Scientist: The target is a thioredoxin-like protein from Ignavibacterium: MIEKKFLLKEKLNNAFTYLQFKELSEKNVVDVNPDLLNEMERAYYDYRKLNLARVSRLEKLYKPTEEALTTISNIQNYQLWLVITEDWCGDSAQTLPVIAALANLNKNIDLKILLRDSNPDVMDLYLTNGKRSIPKLVVLDKELNEIFQWGPRPLAAKSLADELHKKGLDKQEVIKQLHLWYAKDGGYSTEKEILELLGNNLKTNANHQTTF

Our starting minibinder is: NDIAERLLNEGFIAIESGNYKQAQKILDLAMAYAGDDDELKDVIREGQEFAKDSDKKSSSFFDQ

Computed backbone of the complex, before any changes:
């Protein structure tokens, strides 16, 4: 626990705010000439460009529910919302704007972002089934004790992707169907799951079983 | 603007489906309903530009 907290304190000095992460994401598209990219670099560029549009859509269209306003406004103690992600991650484009909107509802919540690939030491503290899956939200108290984790995607999205893989759809078709699901969901499954985790921890101690 | 916001969402569903010509049509209609909402217009414009650029790639003559 002390080793984990020392590492986090050191890394948080260079973590991005949401605005700084968006500015970086924009620079990674605007400052790049796509005509100079090879096929692999162009594919990541295309994902980043699509993700900027996905983020803008959610920032305009997602409105926190009354349950979100009530639950978040009742948080009395400082929380650090640490997200580990990358700007090329499609799940992040569909979820991080929701996380940011929720964090913005209460001055006690501080949202910070770390890039996965430049912070493998932090990412390895927060694996999902042994894998470096992103986005990963870790909610911490003022002493950097973990309250809960969430990610990389809502349960319904995971279940859809798993079912489609089992049916034998290729990777690109699974990705298409996943993002169709996100567009129809509008960010509200992400909200609901985070609010449930927040509500469980407000009613019970931090060692509650729902904090897996 | 409720109509323009619904059309923006439908335009993105079309983008996510790979239906870039349909997305352009829907987003042009969304723009027509956007009124004076400059933020909404900017988001619609981003979607229009993405759909247009993606459509150009899919119609390359190099595939012949």
């Amino acid at each position: 626990m002390i080793e984990k907290k020392f590492l986090l304190k050191e890394k948080l000095n260079n973590a991005f705010t949401y605005l700084q992460f968006k500015e970086l994401s924009e620079k990674n598209v605007v400052d790049v000439n796509p005509d100079l990219l090879n096929e692999m670099e162009r594919a990541y560029y295309d994902y980043r460009k699509l993700n900027l549009a996905r983020v803008s859509r959610l920032e305009k269209l997602y409105k926190p529910t009354e349950e979100a306003l009530t639950t978040i406004s009742n948080i009395q103690n400082y929380q650090l919302w640490l997200v580990i992600t990358e700007d090329w991650c499609g799940d992040s484009a569909q979820t991080l704007p929701v996380i940011a909107a929720l964090a913005n509802l209460n001055k006690n919540i501080d949202l910070k972002i770390l890039l996965r690939d430049s912070n493998p030491d932090v990412m390895d503290l927060y694996l999902t089934n042994g894998k470096r899956s992103i986005p990963k939200l870790v909610v911490l108290d003022k002493e950097l004790n973990e309250i809960f984790q969430w990610g990389p995607r809502p349960l319904a999205a995971k279940s859809l992707a798993d079912e489609l893989h089992k049916k034998g759809l290729d990777k690109q078709e699974v990705i298409k169907q996943l993002h169709l699901w996100y567009a129809k969901d509008g960010g509200y499954s992400t909200e609901k799951e985070i609010l449930e985790l927040l509500g469980n921890n407000l009613k019970t101690n931090a060692n509650h079983q729902t904090t897996f | 603007n409720d109509i323009a916001e619904r059309l923006l969402n439908e335009g993105f569903i079309a983008i996510e489906s790979g239906n870039y010509k349909q997305a352009q049509k829907i987003l042009d209609l969304a723009m027509a309903y956007a009124g004076d909402d400059d933020e909404l217009k900017d988001v619609i414009r981003e979607g229009q530009e993405f759909a247009k650029d993606s459509d150009k790639k899919s119609s390359s003559f190099f595939d012949q």

How does it sit?

Colleague: Structures and binding outcomes here are all computed, not measured. The binder lays its first and third helices against a helical, lysine- and arginine-rich patch. Its F12 rests on target A53 and R57, while its E16, D37, E39 and D53 pair with positive target side chains.

Scientist: We begin with binder changes N9Q, V43A and F61A. N9 hydrogen-bonds to target R57 and touches L61, V43 meets target S56, and F61 has no steady contact. Tighter, looser or the same?

Colleague: The same, as predicted. Q9 keeps the hydrogen bond and adds one to target A183's backbone, while binder E39 packs less against target K60. Gains and losses may cancel.

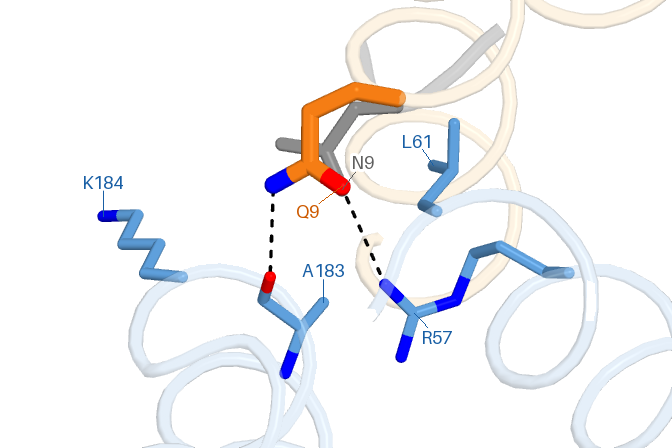
N9Q near target R57, L61 and A183, with the old side chain gray, the new one orange and target residues blue. Dashes in these pictures mark polar contacts in a single prediction; the text counts only contacts that most of the models share.

Scientist: E46I and D53E replace a hydrogen bond donor's partner at target S56 and a salt bridge partner of target K49. Do they reduce binding?

Colleague: No, predicted binding increases, and both enter the parent sequence. I46 packs on target A53, E53 only grazes target K49, and binder V43 reaches target K60. Covering alanine with a hydrophobic side chain plausibly helps, though neither change is tested alone.

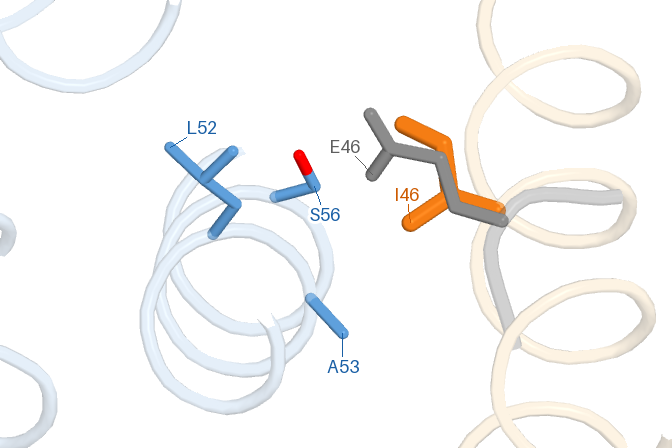
E46I beside target L52, A53 and S56.

Scientist: Next, F12L and V43A. F12 lies on target A53 and R57, V43 on target S56 and K60. How does this fare against the parent sequence?

Colleague: Worse, in the prediction. L12 keeps the same neighbors, while A43 loses target K60. Leucine may cover the arginine less well than a flat ring does.

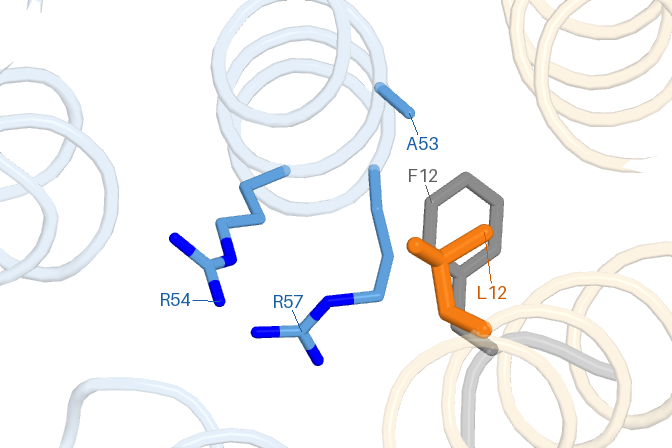
F12L among target A53, R54 and R57.

Scientist: Now F12Y, S17L and G47S. F12 has those same contacts, S17 brushes target K176 and L180, and G47 has no steady partner. Does the binder become less sticky?

Colleague: No, it is predicted to be stickier, and all three join the parent sequence. Y12 packs on target R54, R57 and A183 and hydrogen-bonds to Q94. L17 settles onto target K176 and L180, and S47 skims target A53. Binder N9 switches its hydrogen bond to target A183's backbone. The hydroxyl and the extra hydrophobic coverage could both contribute.

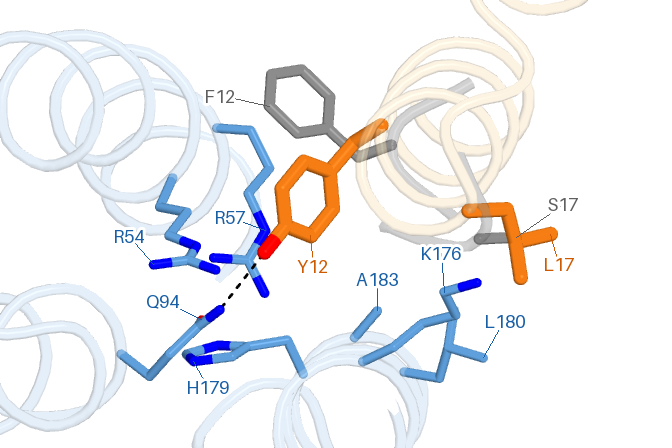
F12Y and S17L with target R54, R57, Q94, K176, L180 and A183.

Scientist: What is the verdict on N9Q with S59E? N9 touches target L61 and bonds to A183's backbone; S59 has no lasting contact.

Colleague: The same predicted binding. Q9 reproduces both interactions, suggesting either amide serves, and E59 stays unengaged.

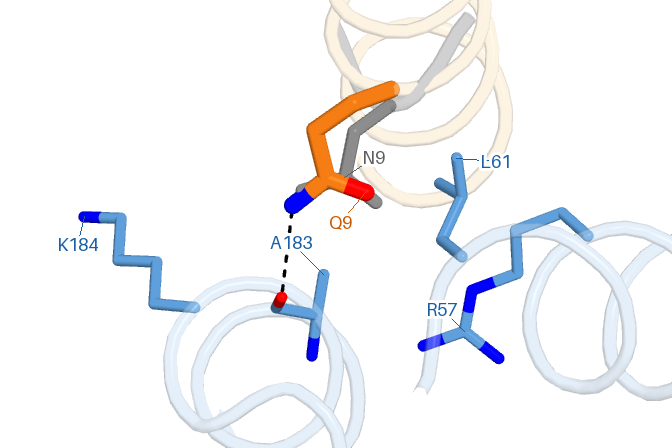
N9Q near target L61 and A183.

Scientist: G18Q, Q22K and L29E alter binder residues with no steady target contact. Do they reduce binding?

Colleague: No, modelled binding holds. Q18 just brushes target K176 and the other two stay clear, probably too peripheral to matter. Binder L17 slips off target L180 without apparent cost.

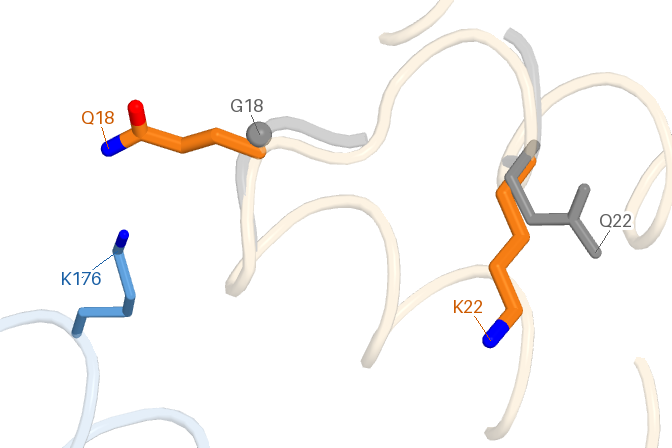
G18Q and Q22K, shown with target K176.

Scientist: How do L29E, D38Q and V43A fare? Of the old residues, only V43 engages the target, at S56, R57 and K60.

Colleague: About equally, by prediction. A43 retains only target S56, and binder E39 loses target K60, while binder I46 gains target L52. Valine seems dispensable, which points toward F12L for the earlier setback.

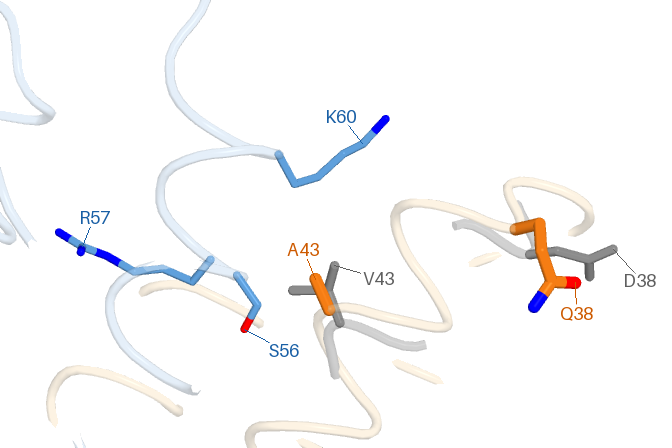
V43A and D38Q, shown with target S56, R57 and K60.

Scientist: Consider E16D and L40A. E16 forms a salt bridge with target R54 and touches H179; L40 rests on target K60. Is the binder less sticky?

Colleague: Yes, far less in the prediction, with no reliable placement on the target. Aspartate might fall short of the arginine, and alanine might leave a packing gap, but we cannot separate the two.

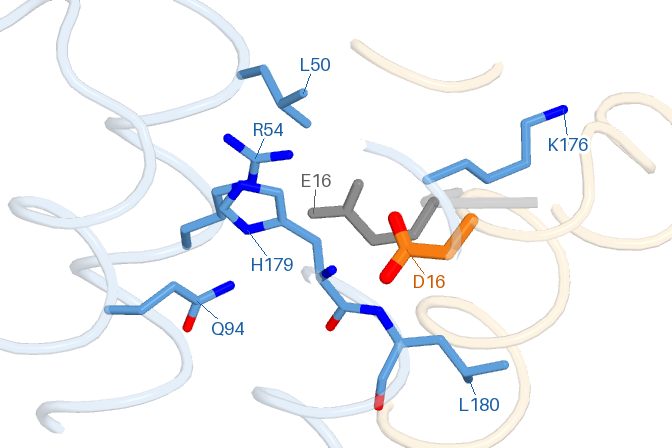
E16D with target R54, Q94 and H179.

Scientist: Your verdict on Y12F, L17E and F61A? Y12 contacts target R54, R57, A183 and Q94, L17 covers target K176 and L180, and F61 is unengaged.

Colleague: Predicted binding is much looser. F12 still packs on the arginines but loses target Q94 and A183. E17 makes a backbone hydrogen bond with target K176, yet puts a charge against L180. Losing the hydroxyl, the leucine or both is the likely cause.

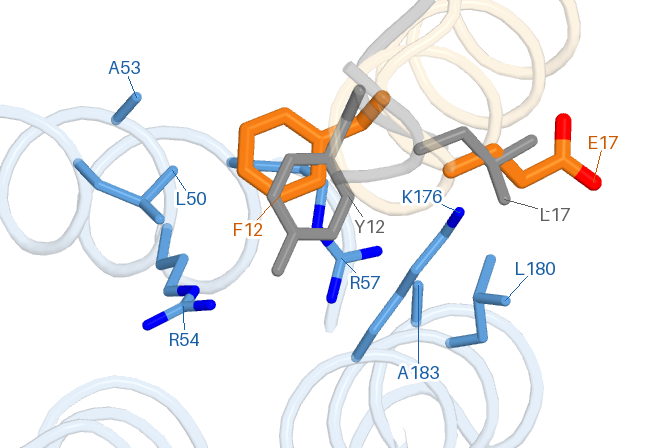
Y12F and L17E with target R54, R57, K176, L180 and A183.

Scientist: Does Q22K with V43A reduce binding? Q22 has no steady partner, and V43 touches target S56, R57 and K60.

Colleague: No, binding is expected to hold. Again A43 keeps only target S56 and binder E39 loses target K60. Binder I46 picks up target L52 and S56, perhaps compensating.

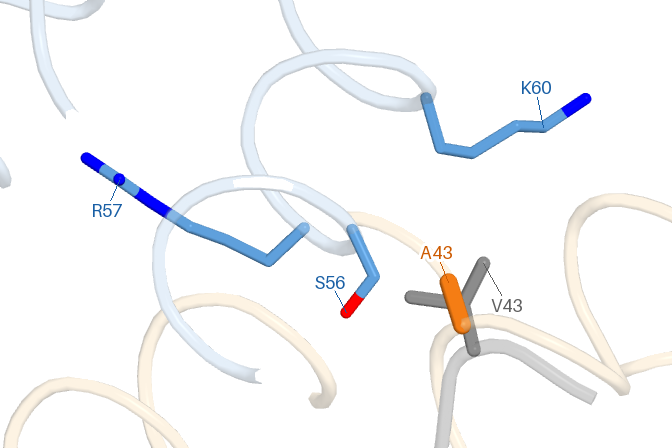
V43A beside target S56, R57 and K60.

Scientist: Take E39Y, I46W and F50D. E39 pairs with target K60, I46 sits on target A53, and F50 covers target K49 and L50. How does that fare?

Colleague: Far worse in the model, which finds no dependable binding arrangement. Tryptophan could crowd the interface, and aspartate would replace hydrophobic coverage with charge. E39's salt bridge has vanished harmlessly before, so its loss alone seems insufficient.

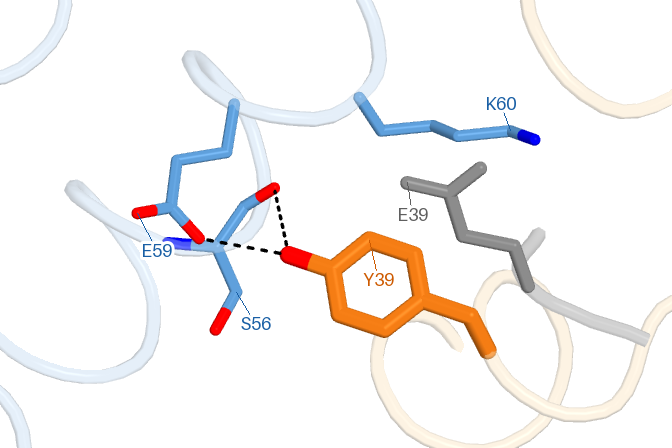
E39Y near target S56, E59 and K60.

Scientist: Then I13M, I15A and D37T. I13 packs on target L180 and A183, I15 grazes target L50, and D37 pairs with target K60. Less sticky?

Colleague: Yes, predicted to be much less so. M13 keeps its neighbors, but A15 and T37 have no steady contact, and binder L8 loses target R57. The missing salt bridge may matter, as may poorer support for the first helix.

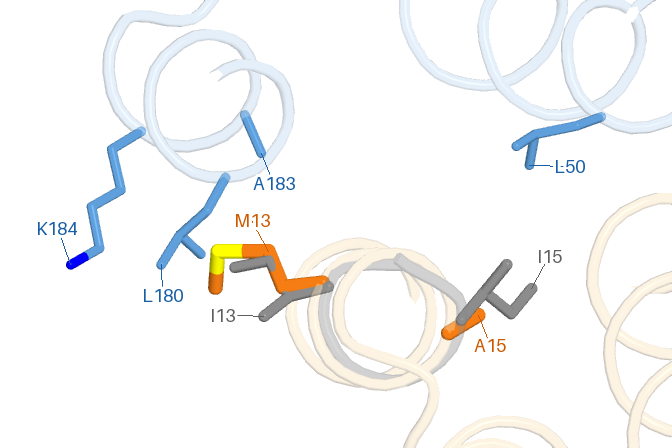
I13M and I15A with target L50, L180 and A183.

Scientist: L40F and F50H change the residues lying on target K60 and on target K49 and L50, respectively. Tighter, looser or the same?

Colleague: Looser, as computed. Both keep their partners, though binder E39 loses target K60. Histidine is more polar and may suit the target's leucine less well, while phenylalanine may fit awkwardly at binder position 40.

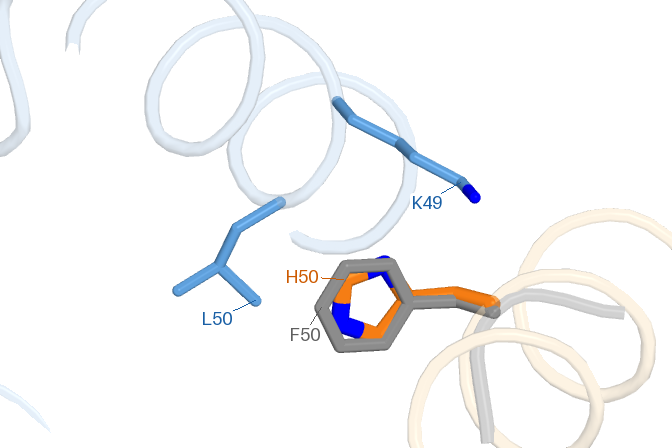
F50H against target K49 and L50.

Scientist: Do N9Q and V43A together reduce binding? N9 meets target L61 and A183, and V43 target S56, R57 and K60.

Colleague: No, predicted binding holds. Q9 preserves its contacts, A43 keeps target S56, and binder I46 again reaches target L52. Both positions appear tolerant of these changes.

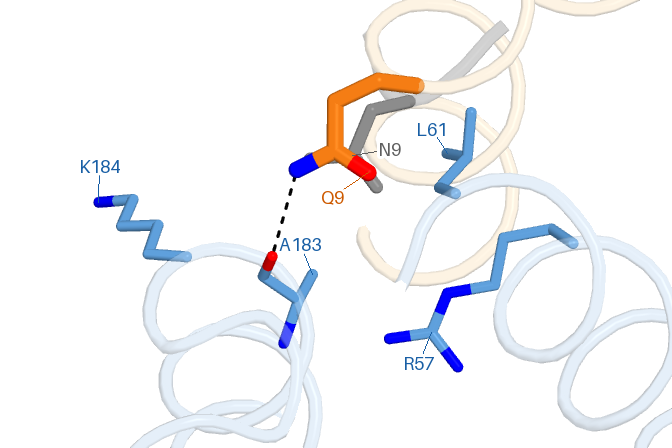
N9Q with target R57, L61 and A183.

Scientist: How do I15V and L40Y fare? I15 lightly touches target L50, and L40 packs on target K60.

Colleague: Far worse, by prediction. The new residues keep those contacts, but binder L8 and N9 leave target L61, and L8 also leaves target R57. A bulkier residue at binder position 40 or a smaller one at 15 may shift the helices; the direct contacts don't explain it.

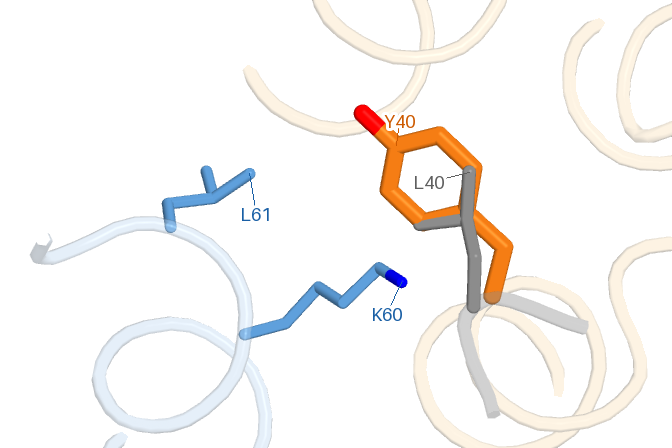
L40Y beside target K60 and L61.

Scientist: Which design is best overall?

Colleague: The one carrying F12Y, S17L, E46I, G47S and D53E, predicted to bind far better than the start: NDIAERLLNEGYIAIELGNYKQAQKILDLAMAYAGDDDELKDVIRISQEFAKESDKKSSSFFDQ

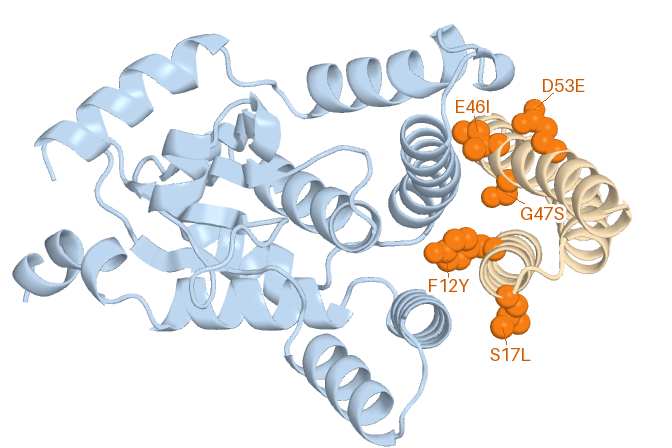
The final complex, with target pale blue, binder pale orange and side chains that differ from the start as orange spheres.

Scientist: So what does this target want from a binder?

Colleague: The predictions favor hydrophobic coverage bordered by acidic side chains. On the binder's first helix, that means tyrosine at 12 against target R54, R57 and Q94, isoleucine at 13 and leucine at 17 over target L180, and glutamate at 16 for target R54. On its third, they favor leucine at 40 on target K60, isoleucine at 46 on target A53, and phenylalanine at 50 over target K49 and L50. Binder D37 and E53 pair with target K60 and K49.

Binder position 9 accepts either amide, and 43 accepts alanine. The predictions argue against leucine at 12, shortening 15 or 16, charge at 17, resizing 40, removing the acid at 37, tryptophan at 46 and polar residues at 50. These changes all come in combinations, so each individual warning remains an inference.